Researcher: The target is the eukaryotic cyclin-dependent kinases regulatory subunit.

Target sequence: MSVKDIYYSDKYYDDEYEYRHVVLPKDIAKLVPKTHLMTENEWRAIGVQQSRGWVHYMVHQPEPHILLFRRPITKT

Starting minibinder: EKLSKTIEVDAKGKSFNEVAKEIIKALKEIKSKVKKEEVKDALQRFIGLINFYVELGVDLNSNLKMFSKYLSAILKRVGKDKYIVTLKEN

The predicted pose of the binder on its target:
Amino acid sequence: MSVKDIYYSDKYYDDEYEYRHVVLPKDIAKLVPKTHLMTENEWRAIGVQQSRGWVHYMVHQPEPHILLFRRPITKT
Amino acid sequence: EKLSKTIEVDAKGKSFNEVAKEIIKALKEIKSKVKKEEVKDALQRFIGLINFYVELGVDLNSNLKMFSKYLSAILKRVGKDKYIVTLKEN
């Protein structure tokens, strides 16, 4: 398993969400479903490890091995 | 309603970050007026995609026309209404 090769971007923001993208190596990318955006259980099952609340919100069609995540900004 | 909604942004002399801010502003205006939550969410997902491209440092000089077509196709597919994004150099 190539889980050590998963790349996690730094976070970036707009006024409502924080964002992160995750770049999968080819062997893991084959496990990404083509029919739906993944639930938290699903992306954890393929090896992505990040805190709770990240939502797989969009498929980047030209490079589907790049997972796009967002979660609401919590202001404190 | 039966007419296309168009987002036109003058790209001349601007970085992609500057163009992206204008596109996002226009999308948020549309989002504030849309009643269907599915469409609101689709517009916000597209804003997220623009933020992703800003993070990547997209180069407008080489790809302006292709990038404009790509954004318009995505927005049309998810928005149910016909939206066209045009990046222009005057």

Modeller: Every structure and outcome here is a computed prediction, with no lab measurement behind it.

Researcher: The first mutant carries K31N and E55L. The binder's Lys31 forms a salt bridge with target Glu16, and its Glu55 rests on target Tyr12. What happens?

Modeller: It scores far below the starting design, which remains the current lead. Leu55 still meets Tyr12, but Asn31 has no stable partner, and binder Gln44 loses its hydrogen bonds to target Asp14 and Tyr19. Those lost polar links may explain the drop.

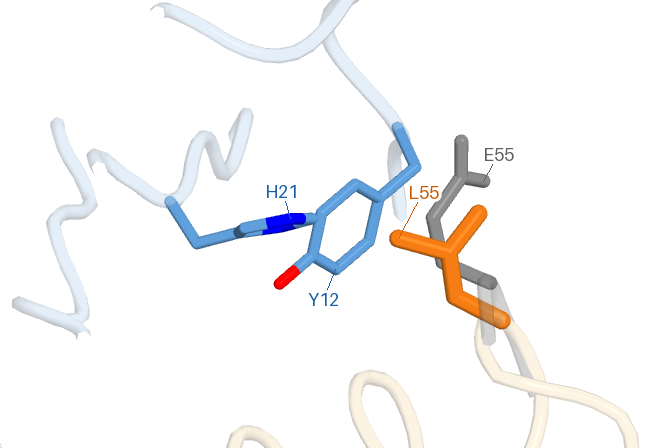
E55L beside target Tyr12 and His21, with the old side chain gray, the new one orange and target residues blue. Throughout, dashed lines are the polar contacts of just the one model drawn; only those that persist from model to model count as bonds in the text.

Researcher: What about D41E and N51L, in the binder's second helix? Asp41 pairs with target Arg70, while Asn51 touches target Tyr12 and hydrogen-bonds to Asp14.

Modeller: Predicted binding is improved, and this becomes the current lead. Glu41 keeps the salt bridge, Leu51 lies against target Tyr12 and Tyr19, and binder Lys28 gains salt bridges to Asp14 and Glu16. Leucine plausibly suits those aromatic rings, though either substitution could be responsible.

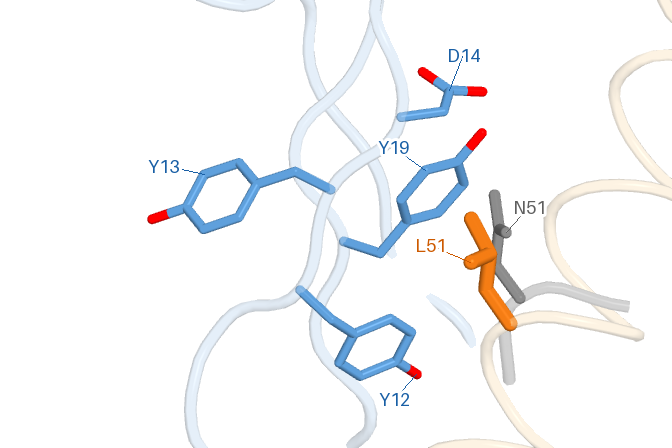
N51L among target Tyr12, Asp14 and Tyr19.

Researcher: Next, E41D shortens the partner of target Arg70 again, alongside Q44K. Gln44 hydrogen-bonds to target Asp14 and Tyr19 and leans on Tyr17.

Modeller: This scores below the current lead. Asp41 still reaches Arg70, and Lys44 touches Tyr17 and pairs with target Glu16, but binder Lys28 loses its added salt bridges. A new charge pair may be a poor trade for glutamine's hydrogen bonds.

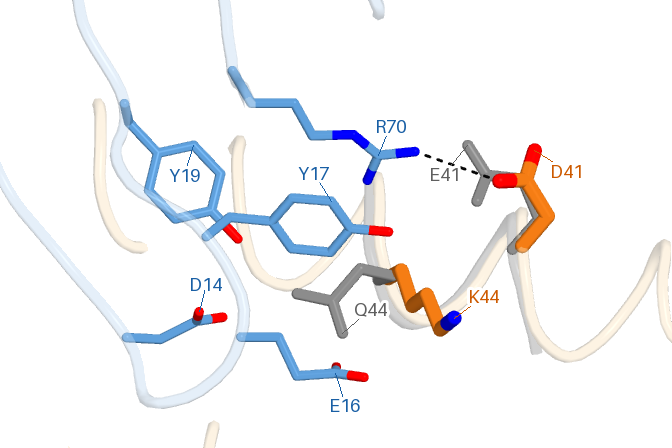
Q44K and E41D with target Asp14, Glu16, Tyr17, Tyr19 and Arg70.

Researcher: And L51P, M66S and I74Q? Leu51 covers target Tyr12 and Tyr19, Met66 touches target His60, and Ile74 has no lasting contact.

Modeller: Predicted binding is greatly reduced, and the binder cannot be placed reliably. Proline probably disrupts the second helix, although the two strand substitutions may contribute.

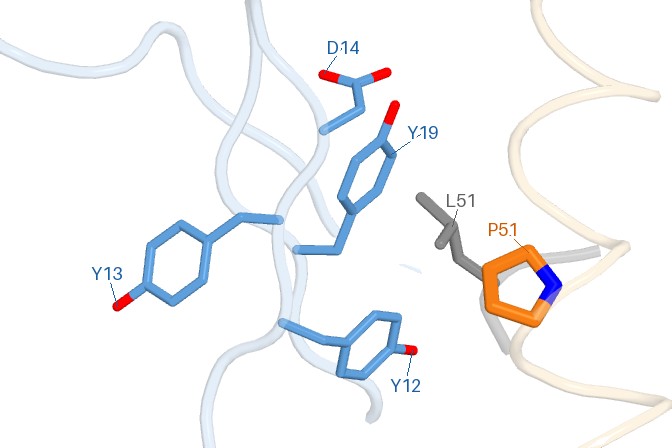
L51P drawn on the current lead's pose, near target Tyr12 and Tyr19.

Researcher: How do Q44M and F52S fare? Gln44 bonds to target Asp14 and Tyr19, and Phe52 sits against target His21, Ile66 and Leu68.

Modeller: The mutant scores far below the current lead, with no dependable docking. Methionine lacks glutamine's amide, and serine is probably too small and polar for that largely hydrophobic patch.

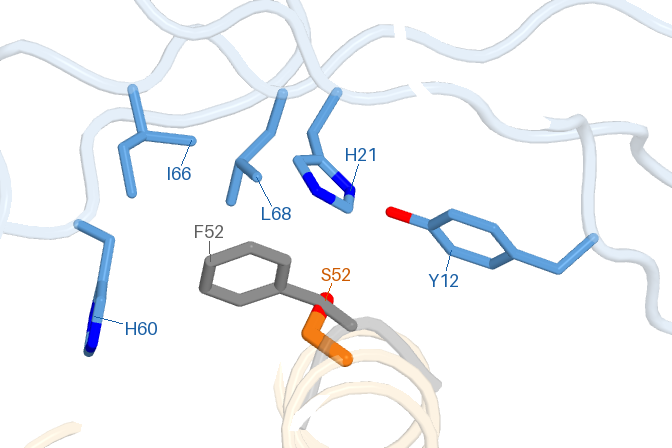
F52S overlaid on the current lead's pose, by target His21, Ile66 and Leu68.

Researcher: V58R and N63A change binder loop residues that make no steady contact with the target. What follows?

Modeller: The pair scores above the current lead and is carried forward. Arg58 forms a salt bridge with target Glu63, while Ala63 stays unengaged. The binder's Leu56 also gains contact with target His21, and its Tyr70 with His60. The added charge pair is a likely cause, though it is not tested alone.

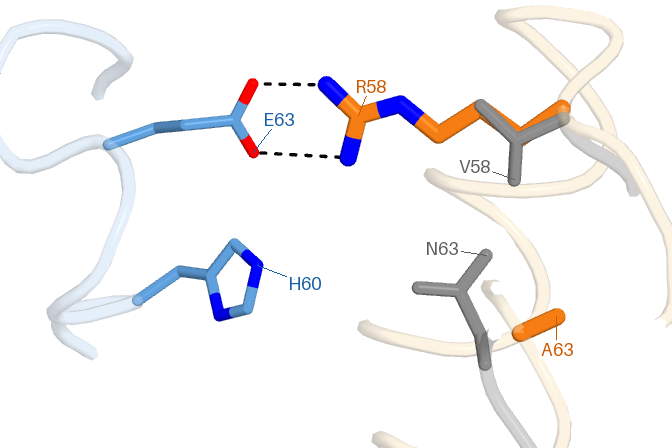
V58R and N63A with target His60 and Glu63.

Researcher: What of K28E with L51P? Lys28, in the first helix, pairs with target Asp14, Asp15 and Glu16, and Leu51 meets target Tyr12 and Tyr19.

Modeller: Predicted binding is sharply reduced, leaving the binder's position uncertain. Glutamate would be repelled by that acidic loop, and proline again threatens the helix.

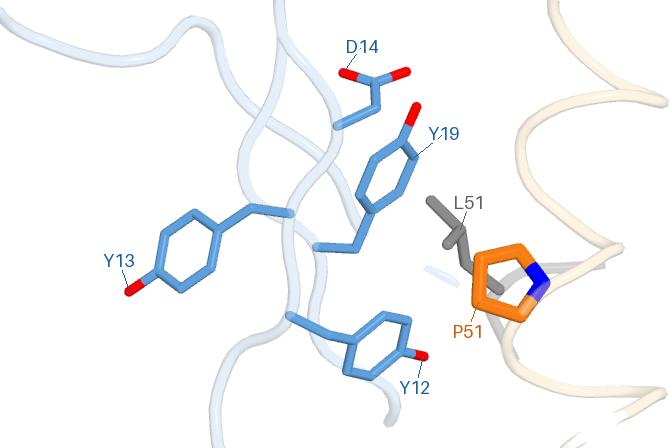
L51P placed on the current lead's pose, beside target Tyr12, Asp14 and Tyr19.

Researcher: Then K40R and E55A? Lys40 has no regular partner, while Glu55 touches target Tyr12 and His21.

Modeller: Predicted binding is essentially unchanged, so the current lead stays. Arg40 finds no partner either, and Ala55 retains contact with Tyr12. This suggests the acid at position 55 is dispensable.

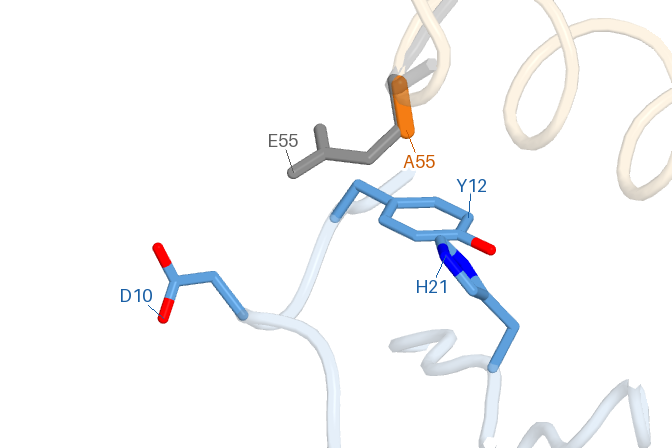
E55A near target Asp10, Tyr12 and His21.

Researcher: Consider F52A and L56H. Both original residues touch target His21, and Phe52 also covers Ile66 and Leu68.

Modeller: That mutant scores far below the current lead, and no trustworthy complex emerges. Alanine likely leaves the ring's space empty, while histidine makes a neighbouring contact more polar.

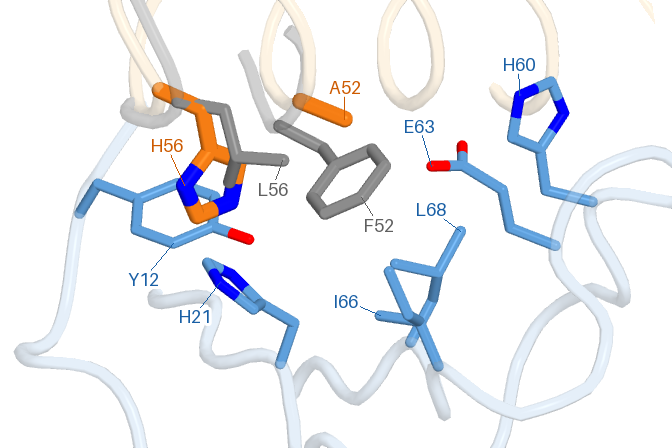
F52A and L56H on the current lead's pose, with target His21, Ile66 and Leu68.

Researcher: What do G48M and R58E do? Gly48 makes a backbone hydrogen bond with target Tyr57, and Arg58 pairs with target Glu63.

Modeller: Predicted binding is strongly reduced. Met48 contacts target Tyr19, Tyr57, Met58, Leu68 and Phe69, but Glu58 loses the salt bridge, and binder Gln44, Leu56 and Met66 shed contacts. Methionine may wedge the helix out of its close fit, and Glu63 may repel the new acid.

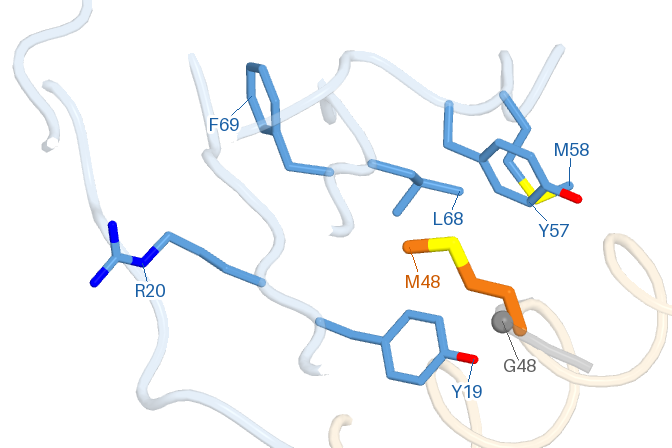
G48M amid target Tyr19, Tyr57, Met58, Leu68 and Phe69.

Researcher: How about E41G, L51E and F52I? On the target, Glu41 meets Arg70, Leu51 meets Tyr12 and Tyr19, and Phe52 meets His21, Ile66 and Leu68.

Modeller: Together they score far below the current lead, without a settled binding position. A salt bridge, a nonpolar contact and an aromatic ring are removed at once, so their effects cannot be separated.

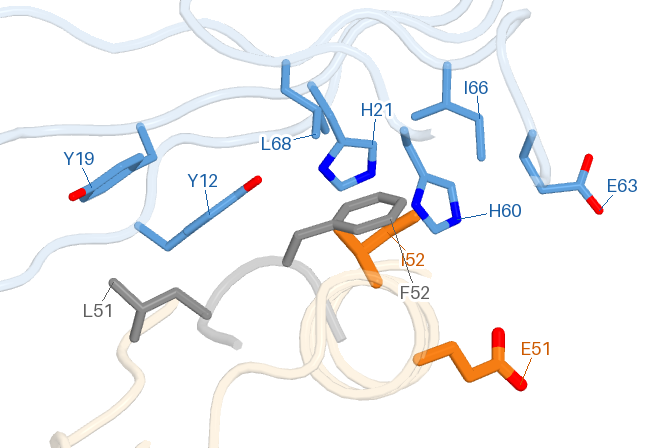
F52I and L51E with target Tyr12, Tyr19, His21, Ile66 and Leu68.

Researcher: And Q44K with F52D? These replace the amide bonded to target Asp14 and Tyr19, and the ring over target Ile66 and Leu68.

Modeller: Predicted binding is heavily reduced, and the arrangement is unresolved. Burying aspartate against hydrophobic residues is probably costly, and Lys44 has already appeared in a lower-scoring mutant.

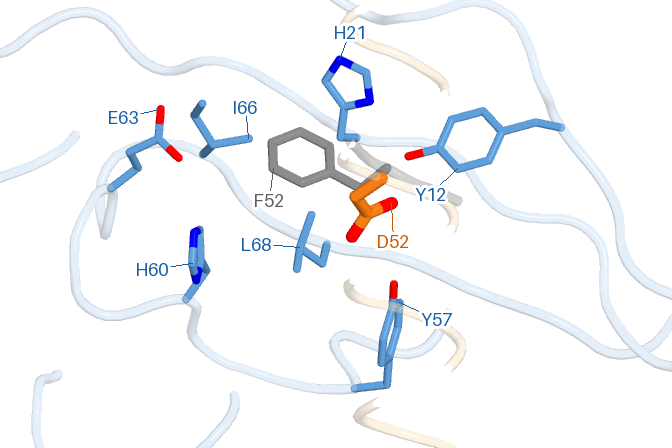
F52D superimposed on the current lead's pose, near target His21, Ile66 and Leu68.

Researcher: F16P and A26K lie in the binder's first helix, and E37P in its second. None of the old residues touches the target consistently. What is the result?

Modeller: This mutant scores far above the current lead and replaces it. The new residues make no steady target contact either. Binder Met66 shifts from target His60 to Met58 and Lys28 settles against Asp14, while binder Gly48 and Tyr70 lose hydrogen bonds. These contacts do not explain the gain. Prolines near helix starts might stiffen the fold, but that is conjecture.

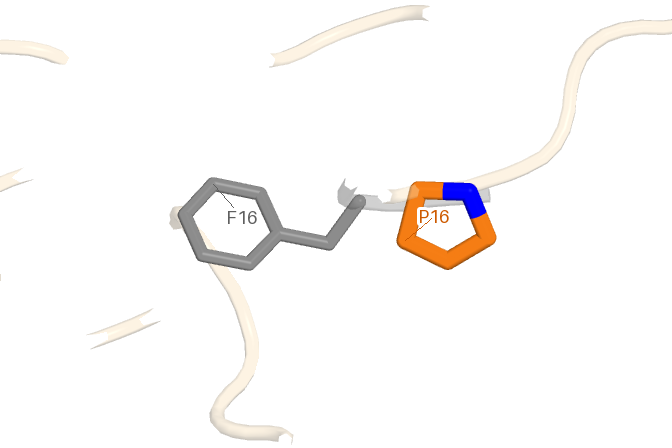
F16P, with no target residue near enough to draw.

Researcher: What about G48P and F52V? Gly48 only grazes target Tyr19 and Tyr57, while Phe52 rests on His21, Ile66 and Leu68.

Modeller: Predicted binding is much reduced, with no reliable placement. A mid-helix proline probably distorts the backbone, and valine offers less surface than phenylalanine.

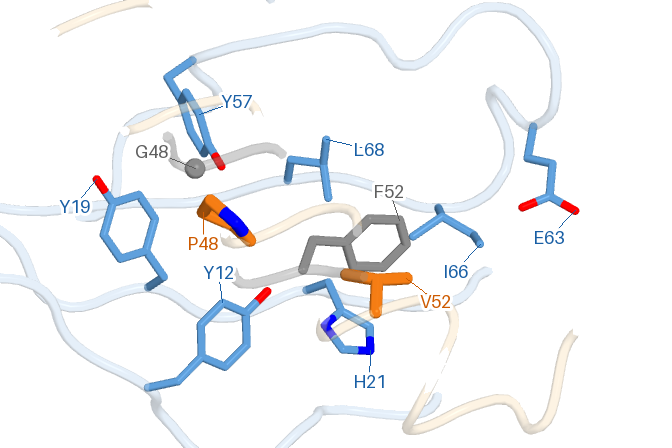
F52V and G48P with target Tyr19, His21, Tyr57, Ile66 and Leu68.

Researcher: Take E41Y, L51F and R58I. Glu41 and Arg58 pair with target Arg70 and Glu63, and Leu51 lies on target Tyr12 and Tyr19.

Modeller: The combination scores far below the current lead, and its docking is uncertain. Neither salt bridge can form, and phenylalanine may be too bulky for leucine's place.

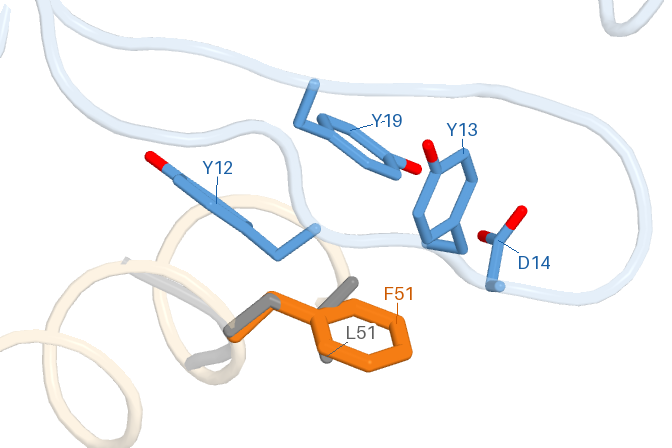
L51F set on the current lead's pose, beside target Tyr12 and Tyr19.

Researcher: How do Q44F, L49I and F52Y compare? Gln44 bonds to target Asp14 and Tyr19, Leu49 touches target His60, and Phe52 covers the patch around target Ile66.

Modeller: Predicted binding is greatly reduced. Tyr52 keeps the ring contacts and adds a hydrogen bond to target Glu63, and Ile49 touches target Met58 and His60. Phe44 lies against target Tyr17 and Arg70 without glutamine's hydrogen bonds, and binder Lys31 loses its salt bridge. Those losses may outweigh the additions, but no substitution is isolated.

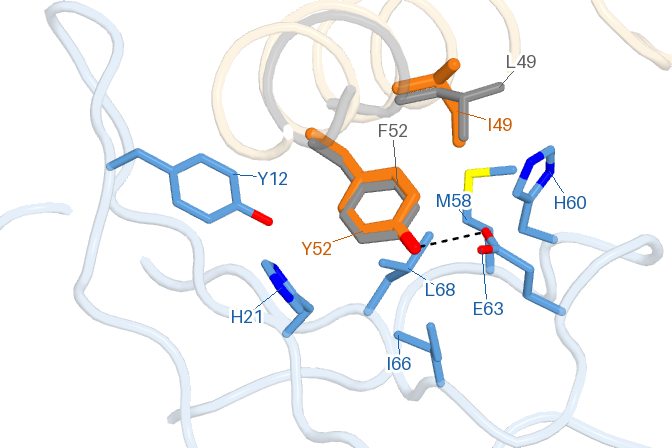
F52Y and L49I with target His21, Met58, His60, Glu63, Ile66 and Leu68.

Researcher: And L49F with E55R? Leu49 contacts target His60, and Glu55 target Tyr12.

Modeller: It scores far below the current lead. Phe49 touches His60 and target Met58, Arg55 stays on Tyr12, and binder Met66 moves from Met58 back to His60. Such modest changes leave the large drop unexplained.

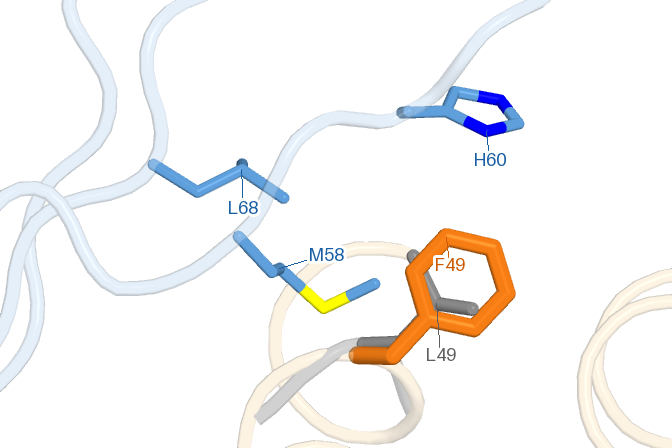
L49F next to target Met58, His60 and Leu68.

Researcher: Which design is best overall?

Modeller: The one carrying F16P, A26K, E37P, D41E, N51L, V58R and N63A. It scores far above the start, with a confidently predicted interface.

Final sequence: EKLSKTIEVDAKGKSPNEVAKEIIKKLKEIKSKVKKPEVKEALQRFIGLILFYVELGRDLNSALKMFSKYLSAILKRVGKDKYIVTLKEN

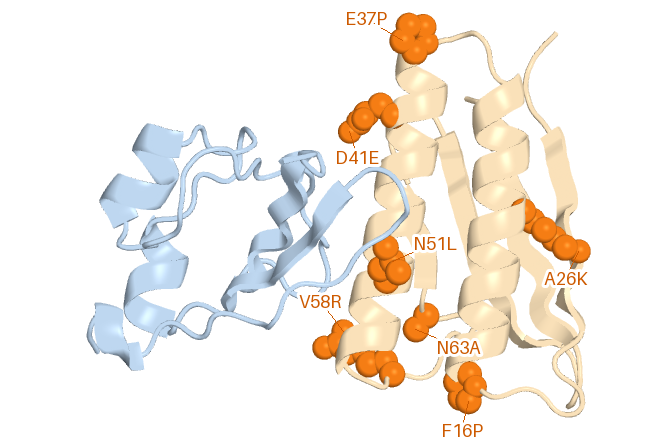
The final complex, with the target pale blue, the binder pale orange and side chains that differ from the start as orange spheres.

Researcher: What does this target want from a binder?

Modeller: The predictions favor a helix with a nonpolar centre: Phe52 on target His21, Ile66 and Leu68, Leu51 on Tyr12 and Tyr19, Leu49 and Tyr53 on His60, and a tiny Gly48. Nearby, the binder's Gln44 hydrogen-bonds to target Asp14 and Tyr19, and its Arg45 to the Tyr57 backbone. Complementary charges surround this centre, with binder Lys28 and Lys31 facing the target's acidic loop, Glu41 facing Arg70, and Arg58 facing Glu63. Away from the interface, Pro16, Lys26 and Pro37 are favored as a group.

The predictions argue against replacing Phe52 or Gln44, removing or reversing the paired charges, adding bulk at 48, 49 or 51, and putting proline at 48 or 51. Each warning rests on combined substitutions, so the individual costs remain uncertain.